The target is a helix-turn-helix domain-containing protein from Rhizobiaceae.

Target sequence: MSAIAHIRKNIFVANQDEFASIAGVTQPTVSRWERGAGETMTLEQMARIRAEAEARGIVWNDRWFFEPPVTEAAQ

Starting antibody Fv, numbered sequentially along each chain: VH: QVKLQQSGAEFVKAGASVKLSCKTSGYTFTKRYMHWVKQSPGQGLEWIGEINPLIGTTNYNQKFKGKATLTVDKSSSTAYMHLNSLTSEDSAVYYCTSLKFDSSSWGQGTTVTVSS VL: DIELTQSPLSLPVSLGDQASISCTSSQSLRYSKGINFLHWYLQKPGQSPKLLIYTASNRASGVPDRFSGSGSGTDFTLKISRVEAADLGIYFCSQDLKAPVTFGGGTKLEIK

Predicted complex (target, then binder):
């Protein structure tokens, strides 16, 4: 599972449309990120995602942008 | 506003243990992971590990597994690091930090001095 | 582990000079196009490290524009256009792209 897919599915428990709104992008952009095109994500998009997590009371780890948690990375 | 206040200097004998503290204020303690960093004289900075302050789960640098144990006390908004079986190579300044990539906050550091 | 090598280890300057510090990574730090997870810290004498530049080229809040960072992939540079006394201390590069988080060995910026 990609790092972005982990954030969307397991951290936010959101579909791609909802996550697109959180990051300030379109659903096709989220789909591309999850297929390994995270290279197009901007710092502003990362900041939006983290701010929303904070607003929801989620304990945030910036390293989630780079690597899924160890149990997810074993797959 | 955001403040990470670390415990005072430690002067300990080789073989002993020490427990360092990092008390936070100016933000919600359970908002982000807490990290610990070692600064050795002349060797620079080494990341020790991180802890989820809500549930206590940890991830360690392999180099420090067995040496360091990270814990938290949510009720006091305080993170702790326990160092065991101290040697002179553990003499260093230890920092707690948010290690947030665009706005990290760092404690003032705790000096640990290990004598034989 | 990703190793970061800084150069020079000591950089004597006169106030008002331009200073340039290099950081070379053993692996690419590129996360995405135009985003490299290489950060710069300044540790002033007697103080803890303070974030100066994040993601190679972005100044942290409150950092003056005489500080600039550049580079991509494995090679990065921090420049100070007009050194002031407040800029003296040890500069560290850091990467958090891959655990363990690692730091460069430091560059001491000091008066001639």
């Amino acid at each position: 599972m990609s790092a972005i897919a982990h954030i969307r599915k397991n951290i936010f428990v959101a579909n791609q449309d909802e996550f697109a709104s959180i990051a300030g992008v379109t659903q096709p952009t989220v789909s591309r990120w999850e297929r390994g095109a995270g290279e197009t994500m901007t710092l502003e998009q990362m900041a939006r995602i983290r701010a929303e997590a904070e607003a929801r009371g989620i304990v945030w780890n910036d390293r989630w942008f780079f690597e899924p948690p160890v149990t997810e990375a074993a797959q | 506003q955001v403040k990470l206040q670390q415990s005072g200097a430690e002067f300990v004998k080789a073989g002993a243990s020490v427990k360092l503290s990092c008390k936070t204020s100016g933000y919600t303690f359970t908002k982000r992971y807490m990290h610990w960093v070692k600064q050795s004289p002349g060797q620079g900075l080494e990341w020790i590990g991180e802890i989820n302050p809500l549930i206590g789960t940890t991830n360690y640098n392999q180099k420090f597994k067995g040496k360091a144990t990270l814990t938290v006390d949510k009720s006091s908004s305080t993170a702790y690091m326990h160092l065991n079986s101290l040697t002179s190579e553990d003499s260093a300044v230890y920092y707690c930090t948010s290690l947030k990539f665009d706005s990290s906050s760092w404690g003032q550091g705790t000096t640990v001095t290990v004598s034989s | 582990d990703i190793e970061l090598t800084q150069s020079p280890l000591s950089l004597p300057v006169s106030l008002g000079d331009q200073a340039s510090i290099s950081c070379t990574s053993s692996q690419s730090l590129r996360y995405s196009k135009g985003i490299n997870f290489l950060h710069w810290y300044l540790q002033k004498p007697g103080q803890s490290p303070k974030l100066l530049i994040y993601t190679a080229s972005n100044r942290a809040s409150g950092v003056p524009d005489r500080f600039s960072g550049s580079g991509s992939g494995t090679d990065f540079t921090l420049k100070i256009s007009r050194v002031e006394a407040a800029d003296l201390g040890i500069y560290f590069c850091s990467q958090d792209l891959k655990a363990p988080v690692t730091f460069g060995g430091g560059t001491k910026l000091e008066i001639k």

All structures and outcomes here are model predictions, and none has been tested experimentally.

## Candidate 1

Q: VH L54 in CDR-H2 rests on target V59. VL Y31 in CDR-L1 contacts target M46, F65 and F66 and hydrogen-bonds to the F65 backbone. Say we introduce VH L54F and VL Y31F: predicted gain, loss, or no real change in binding?

A: Loss. No reliable complex emerges, so neither mutation can be singled out, and we keep the starting design.

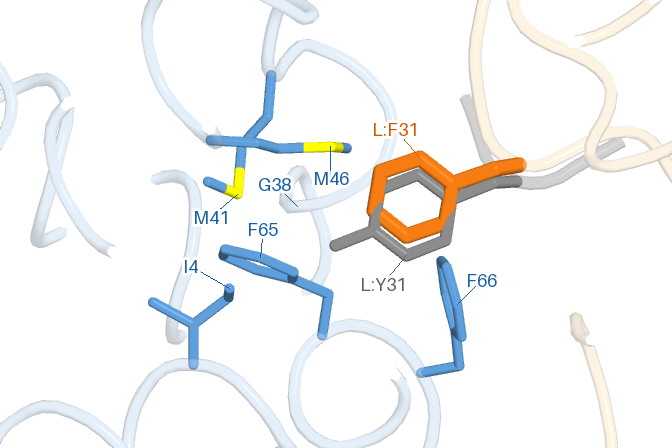
VL Y31F near target M46, F65 and F66, with the old side chain gray, the new one orange and target residues blue. These views use one predicted model apiece and draw its polar contacts as dashes; some don't hold up in repeat predictions, and the text doesn't count them.

## Candidate 2

Q: VL R30 in CDR-L1 has no lasting target contact. Is VL R30E bad news for predicted binding?

A: No, it's neutral news. Glutamate finds no steady partner either, probably why the charge reversal matters little. We keep arginine.

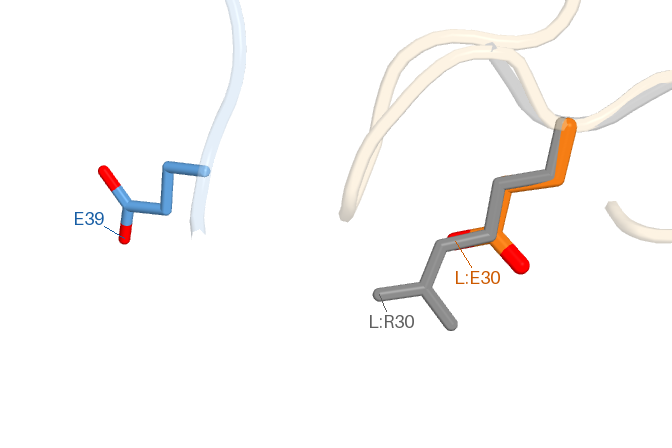
VL R30E with target E39.

## Candidate 3

Q: Framework residue VL Y54 makes no steady contact, while VL L97 in CDR-L3 leans on target F66. Up, down, or flat: where do VL Y54R and VL L97F send predicted binding?

A: Down. The model cannot place this candidate confidently, leaving the cause unclear.

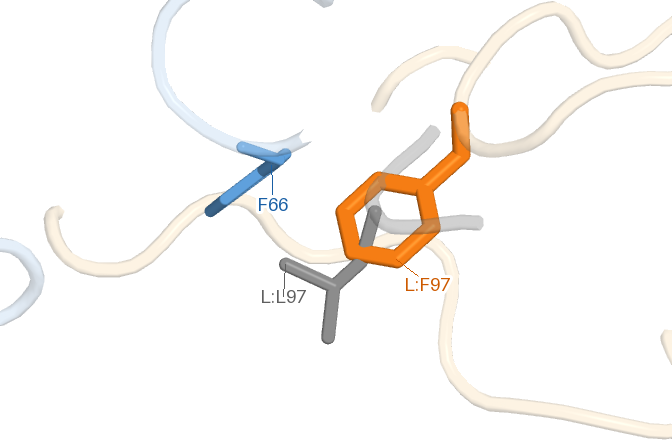
VL L97F with target F66.

## Candidate 4

Q: VH N52 in CDR-H2 lies against target V59, and VL R30 has no regular partner. With VH N52Y and VL R30H, do we predict gain, loss, or no real change?

A: Loss, with no dependable binding arrangement. Since VL position 30 tolerated glutamate, crowding by the tyrosine is the likelier suspect.

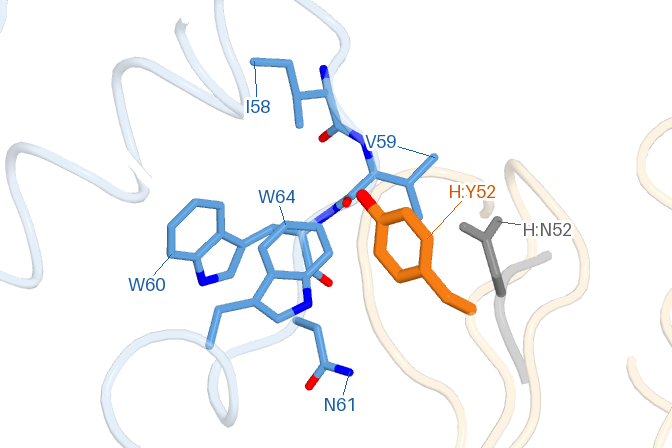
VH N52Y laid onto the earlier design's pose, near target V59, W60 and N61.

## Candidate 5

Q: VH F101 in CDR-H3 nestles against target L43, D62 and F65, and its backbone hydrogen-bonds to D62. Is VH F101E bad news for predicted binding?

A: Yes, binding suffers, and the complex becomes uncertain. Glutamate probably fits poorly among hydrophobic side chains and beside an aspartate.

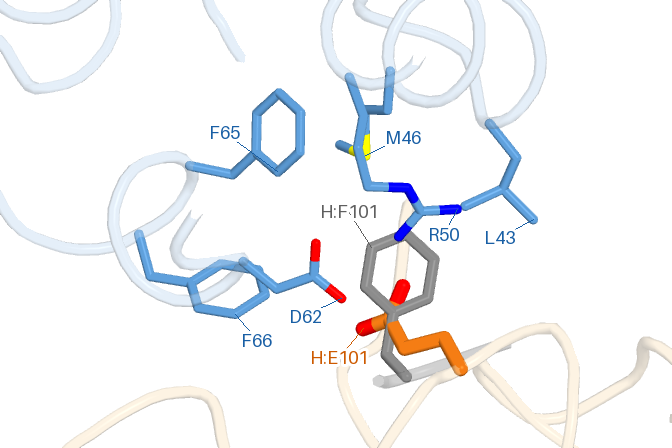
VH F101E laid onto the earlier design's pose, among target L43, D62 and F65.

## Candidate 6

Q: VL I35 in CDR-L1 touches target T42 and L43, the latter shared with VH F101. Do VH F101N and VL I35K move predicted binding up, down, or nowhere?

A: Down, with no convincing pose. Both mutations put polar groups near target L43, and either could be responsible.

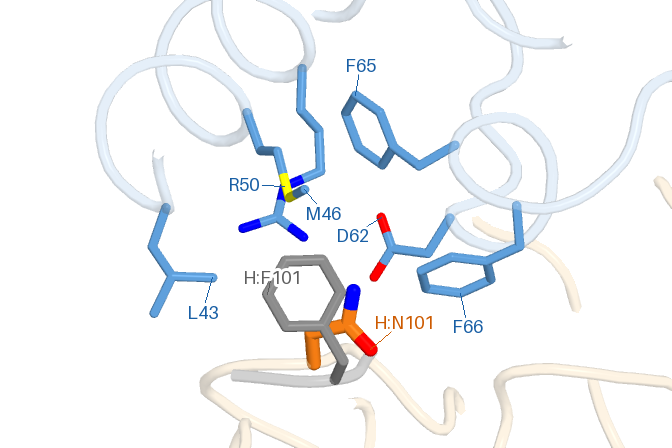
VH F101N laid onto the earlier design's pose, among target L43, D62 and F65.

## Candidate 7

Q: VH K31 in CDR-H1 contacts target E54 and shares a backbone hydrogen bond with W60. VL D96 in CDR-L3 grazes target R63 and F66. Say we make VH K31R and VL D96Y: predicted gain, loss, or no real change?

A: Gain. Arginine keeps those contacts, reaches target G57 and hydrogen-bonds to the E54 backbone, while tyrosine settles against R63. Either longer side chain may help. Both carry forward in the best design so far.

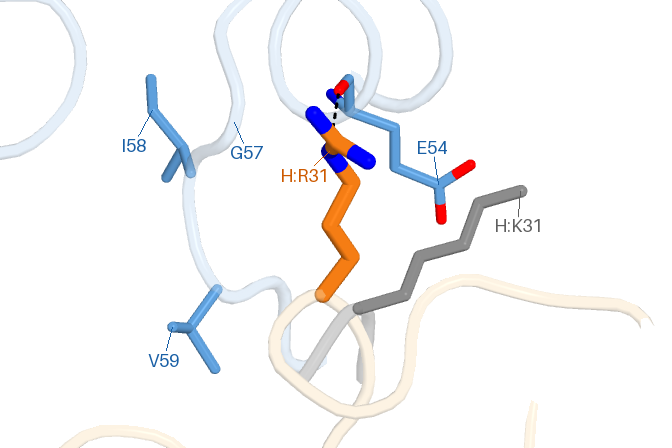
VH K31R with target E54 and G57.

## Candidate 8

Q: VH K100 in CDR-H3 presses against target R50, another positive residue. VL Y31 now contacts target T40 and M46. Are VH K100H and VL Y31S bad news for predicted binding?

A: Yes, binding suffers. Histidine touches target R50 and D62, while serine trades T40 and M46 for F66. Lost hydrophobic cover or the histidine's bulk might explain it.

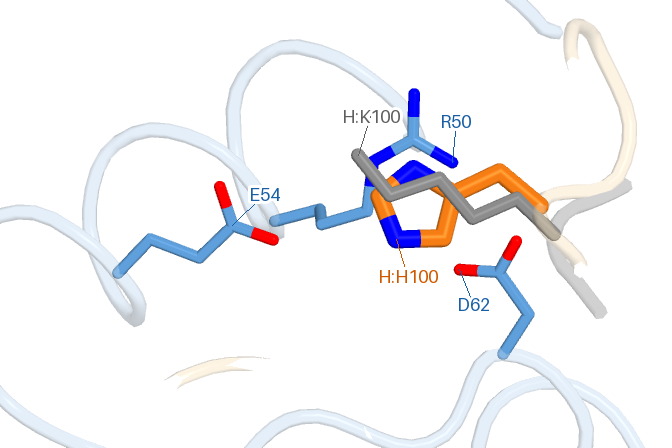
VH K100H with target R50, E54 and D62.

## Candidate 9

Q: VH T30 in CDR-H1 brushes target V59, and VH F101 now contacts target L43, M46, A47 and F65, with its backbone bonded to D62. Up, down, or flat for predicted binding with VH T30V and VH F101L?

A: Down, and the model finds no trustworthy placement. Leucine may be unable to replace the broad ring, though the valine could contribute.

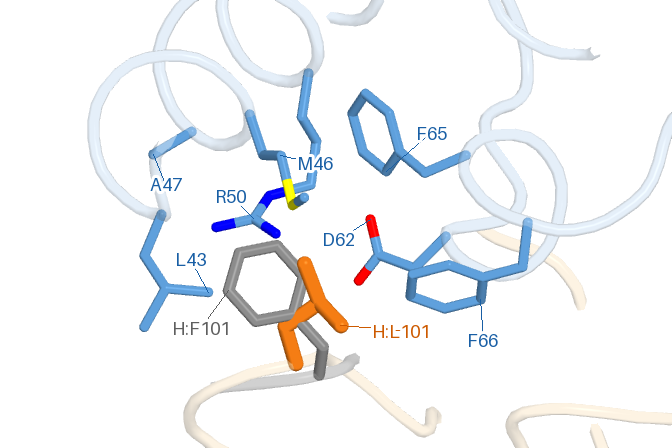
VH F101L among target L43, M46, A47 and F65.

## Candidate 10

Q: VL F37 in CDR-L1 covers target M46 and F66. Say we engineer in VL F37A: predicted gain, loss, or no real change?

A: Loss. The docking becomes unreliable, plausibly because alanine is too small to reach this hydrophobic surface.

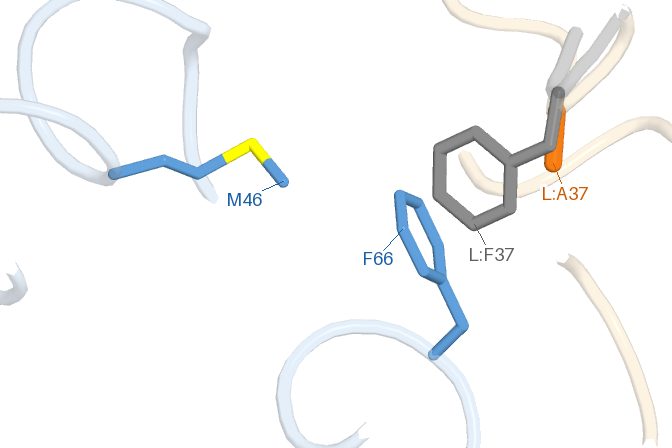
VL F37A with target M46 and F66.

## Candidate 11

Q: VH Y33 in CDR-H1 spans target V59, W60, N61 and W64, bonding backbone to backbone with W60. VL Y31 touches target T40 and M46. Are VH Y33E and VL Y31I bad news for predicted binding?

A: Yes. Glutamate retains only target N61, now hydrogen-bonding to it, and isoleucine shifts to F66. VH F101 also loses target F65. The added charge or the changed VL packing could be at fault.

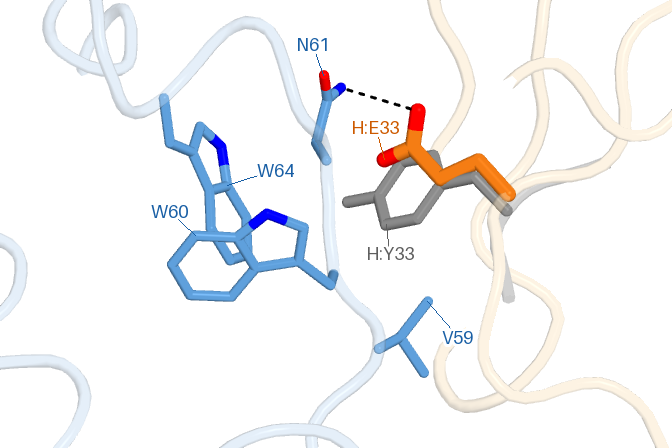
VH Y33E with target V59, W60, N61 and W64.

## Candidate 12

Q: VH K100 still sits against positively charged target R50. Up, down, or flat: how does VH K100G affect predicted binding?

A: Up, by a large margin. Glycine only skims target D62. VH R32 now meets target R50 and VL Y96 gains a backbone hydrogen bond to target R63, although VH E50 loses its salt bridge to R63 and VH R31 its bond to the E54 backbone.

Removing lysine probably eases repulsion and crowding. Charge alone seems insufficient, since VH R32 is also positive, and histidine brought no gain alongside VL Y31S. Glycine joins the best design so far.

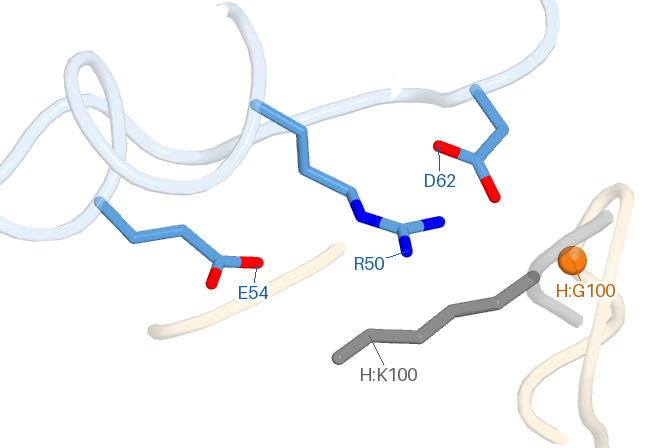
VH K100G with target R50, E54 and D62.

## Candidate 13

Q: VL Y31 now contacts target T40, M46 and F66, and VL F37 contacts target L43, M46 and F66. With VL Y31F and VL F37I, do we predict gain, loss, or no real change?

A: Gain. Phenylalanine lies against target M41, M46 and F66, and isoleucine keeps F66. VL R30 gains a salt bridge to target E39, and VL S32 a hydrogen bond to the M41 backbone.

The pair may let the loop settle more closely while remaining hydrophobic. VL Y31F also appeared in candidate 1, so its company seems to matter. Both mutations carry forward.

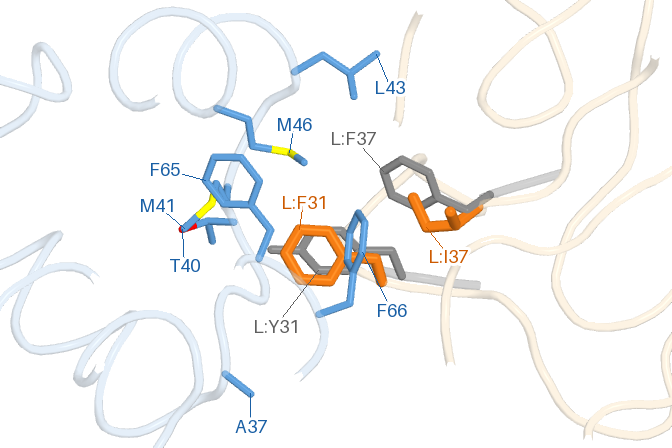
VL Y31F and VL F37I with target M41, M46 and F66.

## Candidate 14

Q: VH Y33 still spans target V59, W60, N61 and W64. Is VH Y33N bad news for predicted binding?

A: No, it's neutral news. Asparagine touches only target N61, so the contacts don't explain this tolerance. Lost ring contacts alone probably don't account for candidate 11. We keep tyrosine.

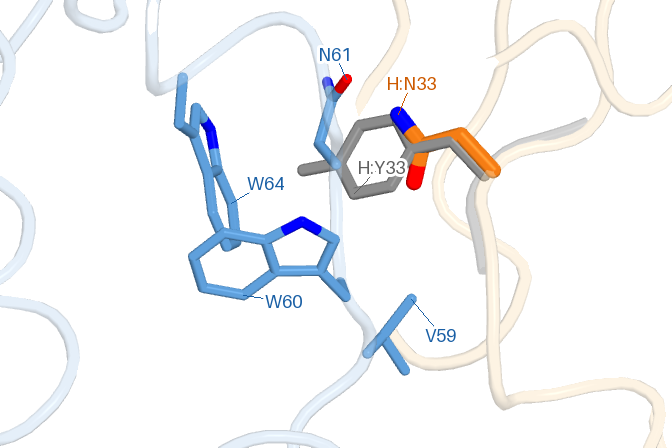
VH Y33N with target V59, W60, N61 and W64.

## Candidate 15

Q: VH T58 in CDR-H2 grazes target E72 and A73. VL Y96 lies against target D62, R63 and F66, with a backbone hydrogen bond to R63. Up, down, or flat for predicted binding with VH T58R and VL Y96D?

A: Down. Arginine just brushes target E72, aspartate scarcely reaches R63 and F66, and VH F101 loses target F66. Together with candidate 7, this suggests the ring helps, though it is never tested alone.

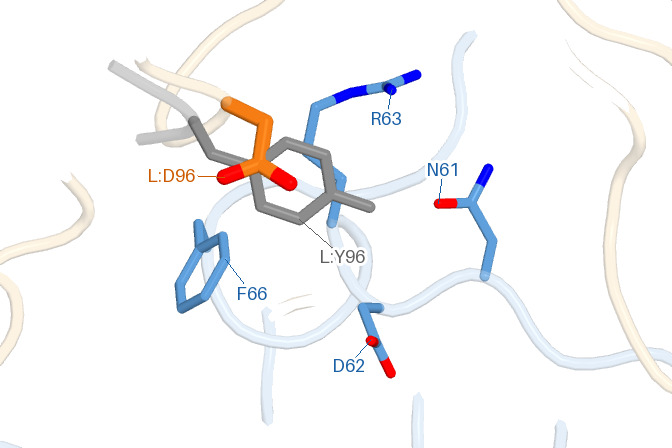
VL Y96D with target D62, R63 and F66.

## Candidate 16

Q: VH R32 in CDR-H1 lies against target R50 and forms a salt bridge with E54. VL T55 in CDR-L2 touches target L43. Say we make VH R32K and VL T55N: predicted gain, loss, or no real change?

A: A large loss. Lysine gives up both partners and merely grazes target W60, while asparagine hardly reaches L43. Keeping the charge does not preserve the salt bridge, a plausible cause, though either mutation may contribute.

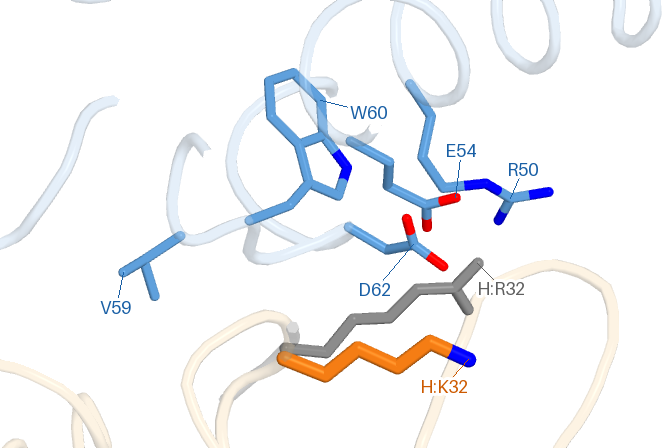
VH R32K with target R50, E54 and W60.

## Candidate 17

Q: VL Y96 contacts target D62, R63 and F66, with its backbone bonded to R63, and VL L97 leans on target F66. Are VL Y96F and VL L97M bad news for predicted binding?

A: No, little changes. Phenylalanine keeps the same neighbours without the backbone bond, and methionine brushes target F66 and E67. The ring seems to matter more than its hydroxyl. Neither mutation is kept.

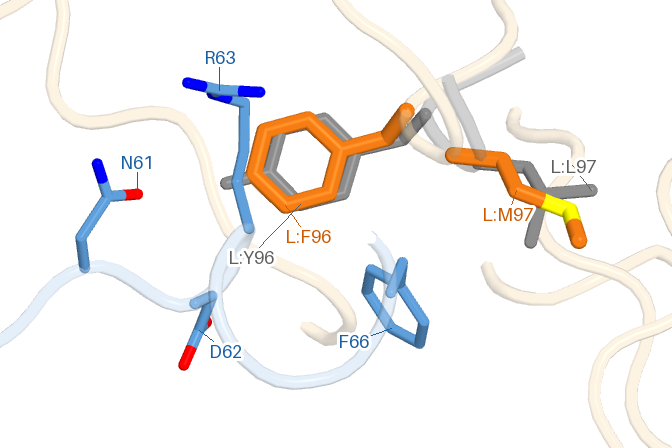
VL Y96F and VL L97M with target D62, R63 and F66.

## Candidate 18

Q: VH R32 contacts target R50 and pairs with E54, while VH Y33 spans target V59, W60, N61 and W64. Up, down, or flat for predicted binding with VH R32Y and VH Y33N?

A: Down. Tyrosine touches target W60 and hydrogen-bonds to E54, asparagine keeps only N61, and VH N52 loses target V59. Since VH Y33N alone was neutral, the missing arginine and its salt bridge are the likelier cause.

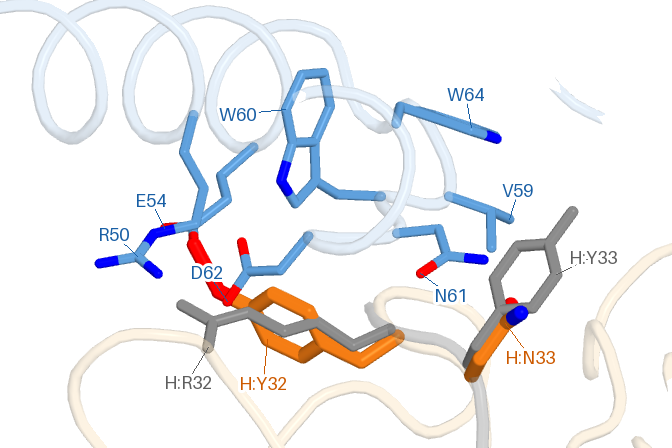
VH R32Y and VH Y33N with target R50, E54, W60 and N61.

## What the predictions favor

Candidate 13 is the best overall, with a confidently modelled interface and far better predicted binding than the start. It carries VH K31R and K100G, plus VL Y31F, F37I and D96Y.

Final sequence: VH: QVKLQQSGAEFVKAGASVKLSCKTSGYTFTRRYMHWVKQSPGQGLEWIGEINPLIGTTNYNQKFKGKATLTVDKSSSTAYMHLNSLTSEDSAVYYCTSLGFDSSSWGQGTTVTVSS VL: DIELTQSPLSLPVSLGDQASISCTSSQSLRFSKGINILHWYLQKPGQSPKLLIYTASNRASGVPDRFSGSGSGTDFTLKISRVEAADLGIYFCSQYLKAPVTFGGGTKLEIK

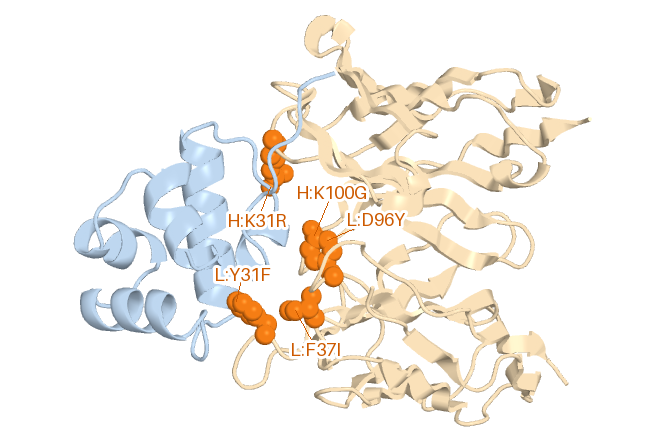
The final complex, with the target pale blue, the binder pale orange and side chains that differ from the start as orange spheres.

The predictions favor hydrophobic cover for the target's helical L43, M46, F65 and F66: phenylalanine at VH 101, supported by VL F31, I35 and I37. An aromatic ring at VL 96 suits target R63 and F66.

They also favor arginines at VH 31 and 32, paired with target E54, and glycine at VH 100, near target R50, which forms a salt bridge with VH D102. VH Y33 covers the target's V59 to N61 loop, but asparagine does about as well.

They disfavor lysine at VH 100, glutamate at VH 101 and alanine at VL 37. On the weaker evidence of paired mutations, they also argue against replacing VH R32 or adding bulky rings at VH 52 and 54, beside target V59.